An arginine projects from a helix of the target, an IS200/IS605 family transposase from Luteolibacter, amid a largely helical surface of nonpolar, aromatic and acidic side chains. The binder is a nanobody, numbered sequentially along its chain. All structures and binding effects here are computed estimates that await experimental confirmation.

Target: MPSTHLALHIHVVFSTKDRQPLIHANWRDRLHAYLGGVAKQLEVVPEAIGGVADHVHLLLGIPATVALAPVVRGIKAVSSRWVHEEIGLTKFSWQEGYGAVSVSLPTADG

Starting binder: QVQLVESGGGLVQVGGSLRLSCVVSGSVIYLLIMGWYRQAPGKRREMVADIDIIGLARYAGSVKGRFTISRDNAKKTSYLQMNNVKPEDTGVYYCRLDSDDDYWGQGTQVTVSS

Modelled complex:
Amino acid sequence: MPSTHLALHIHVVFSTKDRQPLIHANWRDRLHAYLGGVAKQLEVVPEAIGGVADHVHLLLGIPATVALAPVVRGIKAVSSRWVHEEIGLTKFSWQEGYGAVSVSLPTADG
Amino acid sequence: QVQLVESGGGLVQVGGSLRLSCVVSGSVIYLLIMGWYRQAPGKRREMVADIDIIGLARYAGSVKGRFTISRDNAKKTSYLQMNNVKPEDTGVYYCRLDSDDDYWGQGTQVTVSS
């Protein structure tokens, strides 16, 4: 029964506090790049990252040995600090909580 | 059972240098933000420097250009290089780890003498 080395593909969504449209287009790509870097340091694979002014969505490849909740909490904590320090938007915060759905990825054709 | 142990404190002359180390031991999922705070007698504890998991550092204005924070993730260690120290740098320096919880060391004394 092969059950080792499982990778879960999780679609994670979280929003700005009160859905305020705080993630402006002129730095949104920088935020997404930062989230990808943080994900890698948290031992998950950032397969896709996107979003609009009031939320982000991440498609994460997560090894079976990695718990989702601490990953999402870590991503939210350091990215909030990043927005405060690098963007200067001190009123920025994430809404408590997140959505997560397990998904099946289409196999990439060679 | 997470422990943060500071070392490297002591007496240093004005204008001198000192390097503090903080080693994290125990079961910590991630080393998200490692930092240094200080408390002078009769003062509140203040942030000195911290560094995120990617290596992006920030500094209090009073130490910018004189202090450097770095981290070695493999050794679970942060370092605070204190250069050109001033009398107002005297205090107890505390290591901090922001992770799944907020962890603090017991502190190490730094005393700047003229």

In the starting model, the binder's Asp50 and Asp52 form salt bridges with that arginine, Arg81, while CDR1 and CDR2 side chains lie against the surrounding helices. Each mutant is built on the incumbent, the best design so far, and compared with it. All edits are to the binder.

## Mutant 1

The predicted effect of Ile33 to Trp with Ile54 to His is strongly unfavorable. In the incumbent, Ile33 rests on target Val78 and Arg81, and Ile54 on target Tyr34, Gly37, Val38 and Gln41. The mutant has no reliable docking, so extra bulk and added polarity remain only possible causes.

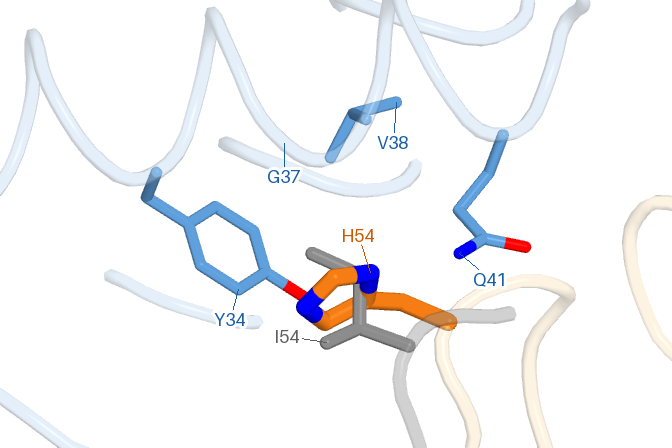
Ile54 to His beside target Tyr34, Gly37, Val38 and Gln41, with the old side chain gray, the new one orange and target residues blue. These views use one predicted model apiece and draw its polar contacts as dashes; a bond that most other predictions lack is treated as absent in the text.

## Mutant 2

With Ile33 to Asp and Ile51 to Trp in place, predicted binding falls sharply. The first puts a charge where a nonpolar side chain met target Val78, and the second enlarges a residue that only grazes target Arg81. The binder's placement becomes uncertain, and either edit could be responsible.

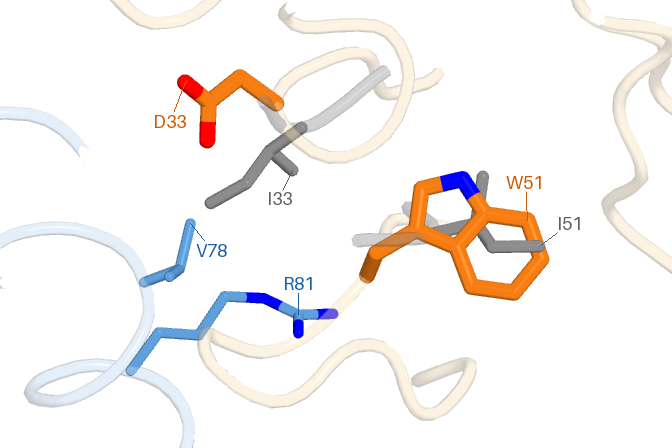
Ile33 to Asp and Ile51 to Trp, overlaid on the earlier pose, with target Val78 and Arg81.

## Mutant 3

If Tyr30 to Ser and Leu56 to Gly are introduced, the target is expected to find the binder a looser partner. Tyr30 lay against target Leu42 and Pro70 and hydrogen-bonded to the Leu42 backbone, while Leu56 only brushed target Arg81 and Trp82. Both replacements remove surface, but no dependable pose shows which matters.

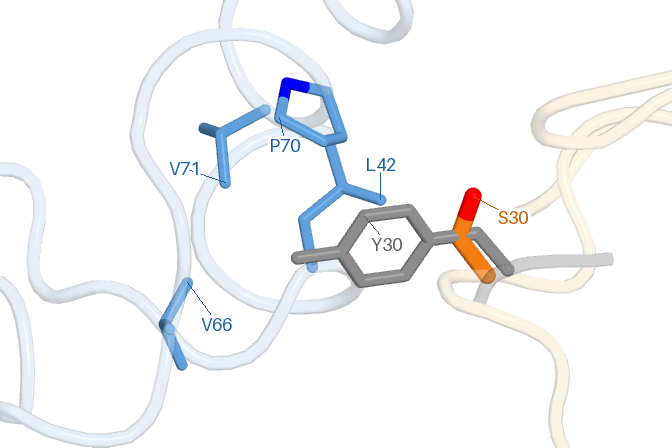
Tyr30 to Ser with target Leu42, Val66, Pro70 and Val71.

## Mutant 4

Consider Asp52 to Thr, Ile53 to Val and Leu56 to Ser, which together leave predicted binding about level. Thr52 trades a salt bridge with target Arg81 and a hydrogen bond to target Tyr34 for packing on Val78 and Arg81. Ser56 now hydrogen-bonds to Tyr34 and, through backbone, to Arg81. Val53 adds target Leu42, while the binder's Ile33 loses its contacts. Gains and losses plausibly cancel, and the edits are not retained.

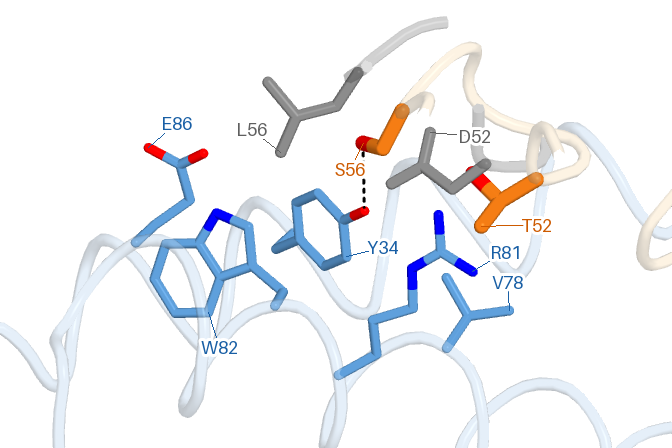
Asp52 to Thr and Leu56 to Ser with target Tyr34, Val78, Arg81, Trp82 and Glu86.

## Mutant 5

The modeled complex suggests that Tyr30 to His with Arg58 to Asn tightens binding. His30 keeps the ring contacts with target Leu42 and Pro70 but loses the backbone hydrogen bond. Asn58 still touches target Glu85, giving up the salt bridge but also removing a positive charge from beside target Arg81. Relief of repulsion may help, though neither edit is tested alone. This mutant becomes the incumbent.

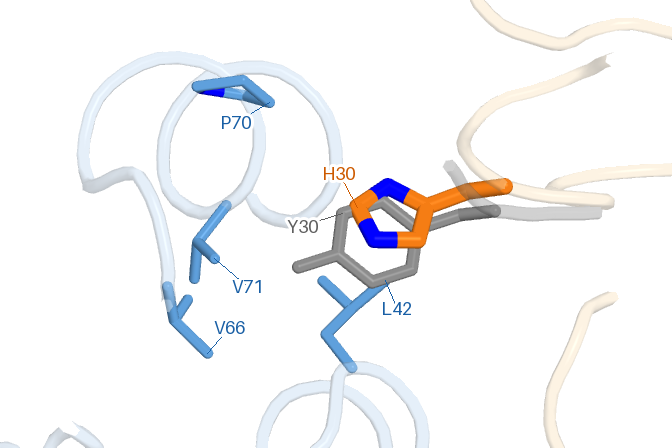
Tyr30 to His with target Leu42, Val66, Pro70 and Val71.

## Mutant 6

For Ile51 to Pro, the computed effect on binding is strongly unfavorable. Ile51 hardly meets target Arg81, so lost contact cannot explain the result, and the mutant lacks a trustworthy pose. Proline may distort the backbone between the binder's Asp50 and Asp52.

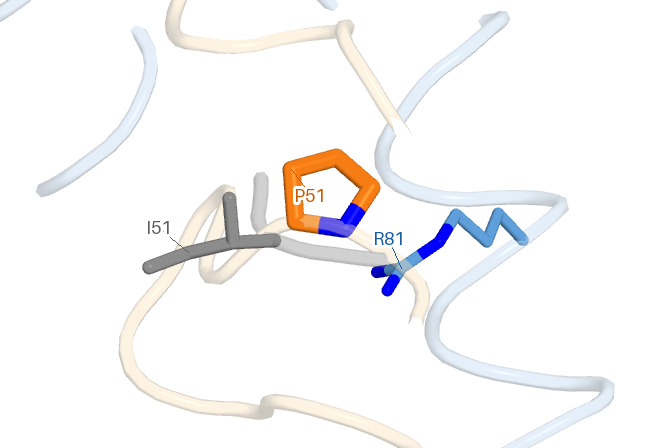
Ile51 to Pro, overlaid on the earlier pose, with target Arg81.

## Mutant 7

With Ile29 to Trp and Ile33 to Gln in place, modeled binding drops steeply. A large ring replaces the compact side chain on target Pro70, and a polar amide replaces the one on target Val78 and Arg81. Either might fit poorly, but the docking is too uncertain to say.

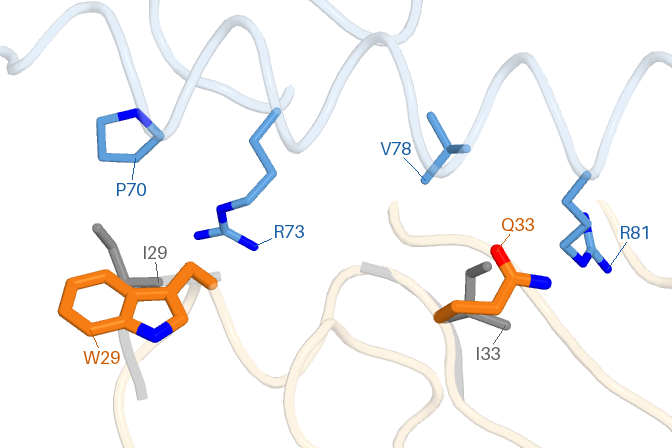
Ile29 to Trp and Ile33 to Gln, overlaid on the earlier pose, with target Pro70, Arg73, Val78 and Arg81.

## Mutant 8

If Ile54 to Leu is engineered into the binder, the target is predicted to find it a much tighter partner. Leu54 keeps the contacts with target Tyr34, Val38 and Gln41 and regains Gly37, which the incumbent no longer reached. Leucine branches farther from the backbone and may better fill the hollow that glycine leaves on the helix. The binder's Ile29 and Leu32 also settle onto target Leu42 as His30 lifts away. The edit is carried forward.

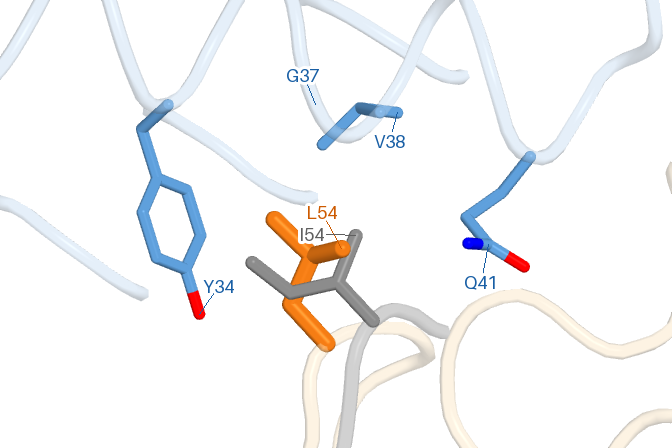
Ile54 to Leu with target Tyr34, Gly37, Val38 and Gln41.

## Mutant 9

Consider Leu56 to Lys, which greatly worsens predicted binding. In this incumbent, Leu56 lies against target Trp82 and Glu86 and makes a backbone hydrogen bond to target Arg81. Lys56 gains a salt bridge with Glu86 but loses the Trp82 and Arg81 contacts, and the binder's Asp52 loses its salt bridge with Arg81. The new ion pair apparently cannot repay that disruption.

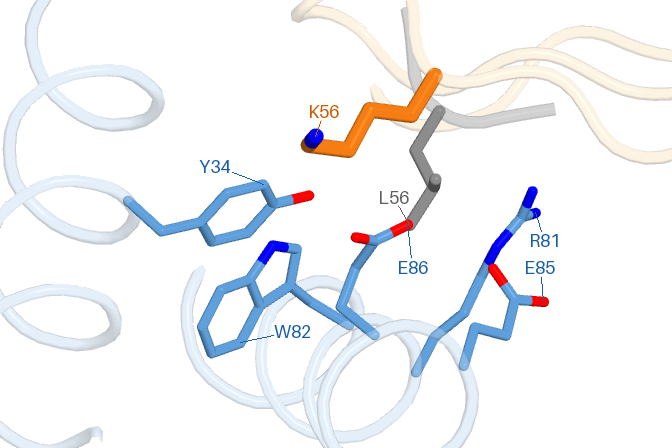
Leu56 to Lys with target Tyr34, Arg81, Trp82, Glu85 and Glu86.

## Mutant 10

Modeling suggests that Ile33 to Trp, Ile51 to Leu and Leu54 to His together loosen binding greatly. As in mutant 1, rings replace the aliphatic side chains facing target Val78 and Val38, and no credible pose results. The repeat casts suspicion on that pair and says little about Leu51.

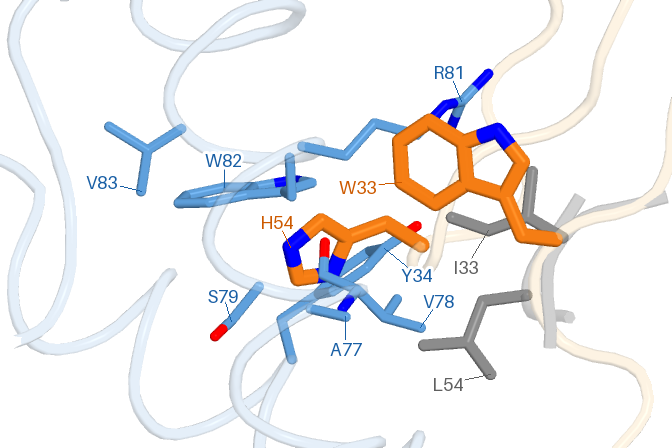
Leu54 to His and Ile33 to Trp, overlaid on the earlier pose, with target residues including Tyr34, Val78, Arg81 and Trp82.

## Mutant 11

The prediction for Ile29 to Leu with Ile33 to Asn is strongly unfavorable. Leu29 preserves the contacts with target Leu42 and Pro70. Asn33 exchanges packing on target Val78 and Arg81 for a hydrogen bond to Arg81, while the binder's Asp52 loses its salt bridge and Leu56 leaves target Trp82. Asn33 is the likelier cause, although it is not isolated.

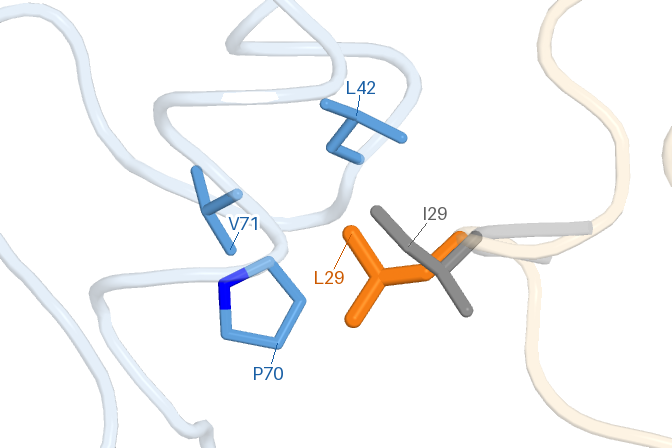
Ile29 to Leu with target Leu42, Pro70 and Val71.

## Mutant 12

With Asn58 to Arg and Asp98 to Glu in place, predicted binding stays roughly level. Arg58 restores both the salt bridge with target Glu85 and the like-charge approach to target Arg81, which may offset each other. Position 98, in CDR3, makes no stable contact with either side chain. The incumbent stands.

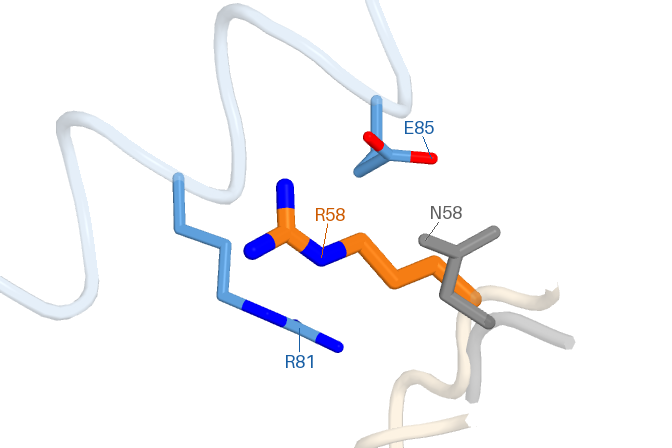
Asn58 to Arg with target Arg81 and Glu85.

## Mutant 13

If Ile29 to Arg, Leu56 to Phe and Asn58 to Arg are combined, the target is expected to find a looser partner. Arg29 abandons target Leu42 and Pro70 without finding a replacement. Phe56 keeps leucine's contacts and adds target Tyr34, and Arg58 again pairs with target Glu85. The binder's Asp100 loses its salt bridge with target Arg73. These losses may outweigh the gains.

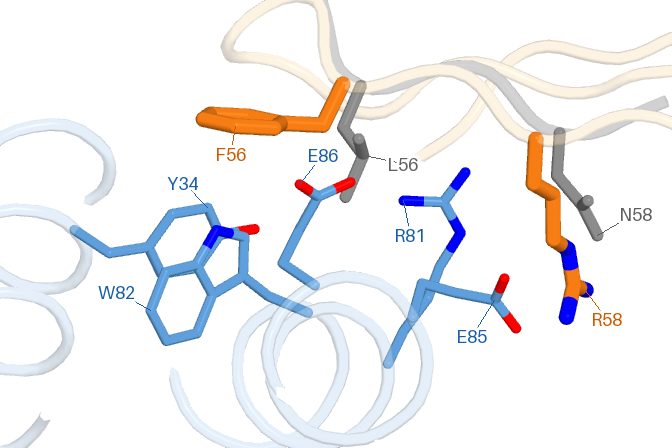
Leu56 to Phe and Asn58 to Arg with target Tyr34, Arg81, Trp82, Glu85 and Glu86.

## Mutant 14

Consider Ile29 to Arg, Leu31 to Pro and Asn58 to Arg, which together improve predicted binding. Arg29 again leaves target Leu42 and Pro70, but now forms a salt bridge with target Glu43. The binder's His30 hydrogen-bonds to Glu43 and the target's Gln41 backbone, and Arg58 pairs with target Glu85. Position 31 makes no steady contact before or after, so proline may act by reshaping CDR1. That remains an inference, because mutant 13 also differs at position 56. All three edits are carried forward.

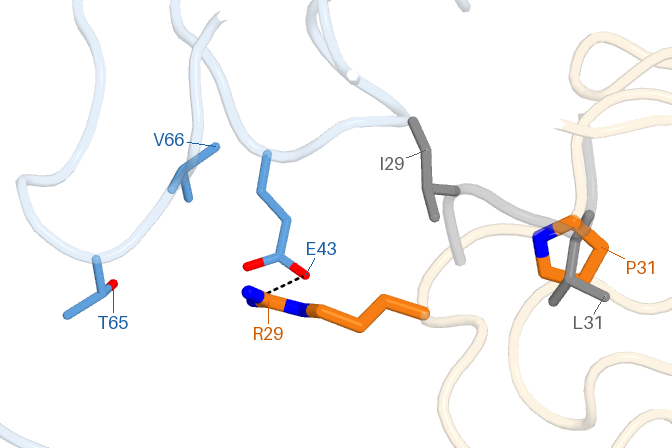
Ile29 to Arg and Leu31 to Pro, with the old binder overlaid on the new pose, beside target Glu43, Thr65 and Val66.

## Mutant 15

The model indicates that Leu32 to Glu, Leu54 to Ala and Asp100 to Glu together loosen binding severely. Ala54 retains target Tyr34 but no longer reaches Gly37, Val38 or Gln41. Glu32 sets a charge against the nonpolar target Gly74 and Val78, where leucine sat, while Glu100 preserves the salt bridge with target Arg73. The first two edits are the probable causes.

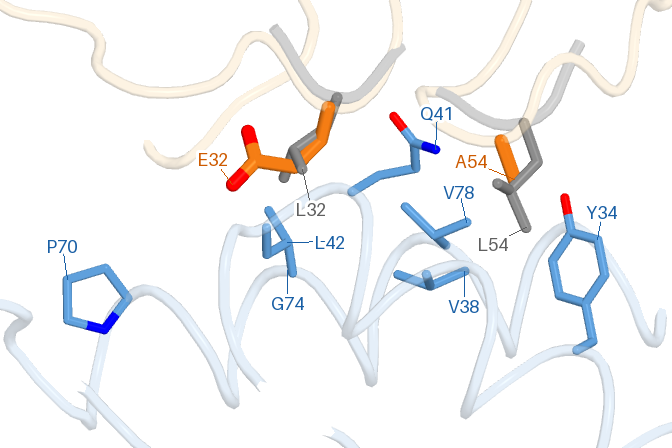
Leu54 to Ala and Leu32 to Glu with target residues including Tyr34, Val38, Gln41, Gly74 and Val78.

## Mutant 16

The computed effect of Asp52 to Glu with Ile53 to Leu is strongly unfavorable. Glu52 keeps the hydrogen bond to target Tyr34 but loses the salt bridge with target Arg81, and the binder's Asp50 loses its backbone hydrogen bond to Arg81. Leu53 stays on target Gln41 but shifts from Val78 to Leu42. The longer acid may fit poorly, though the lost salt bridge alone is an incomplete explanation, since mutant 4 tolerates it.

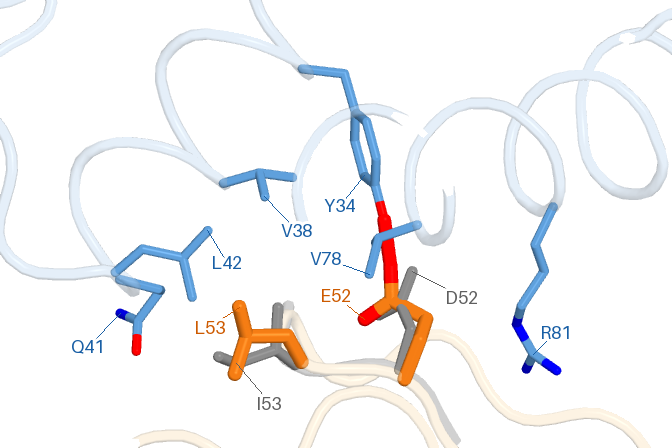
Asp52 to Glu and Ile53 to Leu with target Tyr34, Val38, Gln41, Leu42, Val78 and Arg81.

## What the target favors

The best design is mutant 14, which is predicted to bind far better than the start and has a confidently modeled interface. Its net edits are Ile29 to Arg, Tyr30 to His, Leu31 to Pro and Ile54 to Leu.

Final binder: QVQLVESGGGLVQVGGSLRLSCVVSGSVRHPLIMGWYRQAPGKRREMVADIDILGLARYAGSVKGRFTISRDNAKKTSYLQMNNVKPEDTGVYYCRLDSDDDYWGQGTQVTVSS

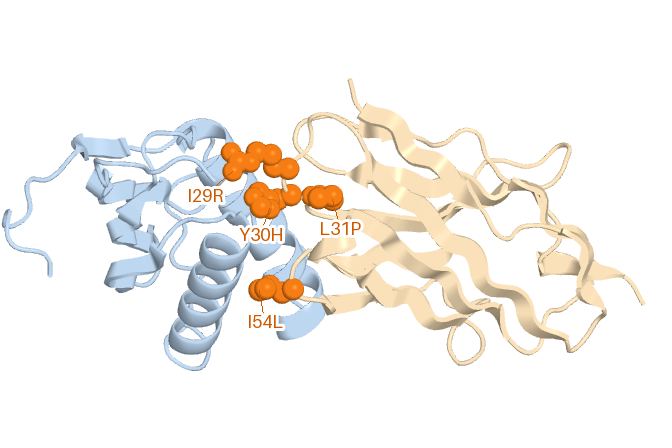
The whole final complex, with the target pale blue, the binder pale orange and side chains that differ from the start as orange spheres.

The predictions most clearly favor leucine at binder position 54, against target Tyr34, Gly37, Val38 and Gln41. They also favor short acids at 50 and 52 around target Arg81, and aliphatic side chains at 32, 33, 53 and 56 along the target's Gly74, Val78, Arg81 and Trp82. At the edges, Arg29 and His30 engage target Glu43 in a loop containing Pro31, and an acid at 100 meets target Arg73. Position 58 accepts either Arg or Asn.

The predictions disfavor proline at 51 and lysine at 56, each tested alone. Evidence from combined edits also argues against bulky or polar residues at 33, histidine or alanine at 54, a charge at 32 and glutamate at 52. In these models, a new salt bridge appears to be of little value when it disturbs the contacts around target Arg81.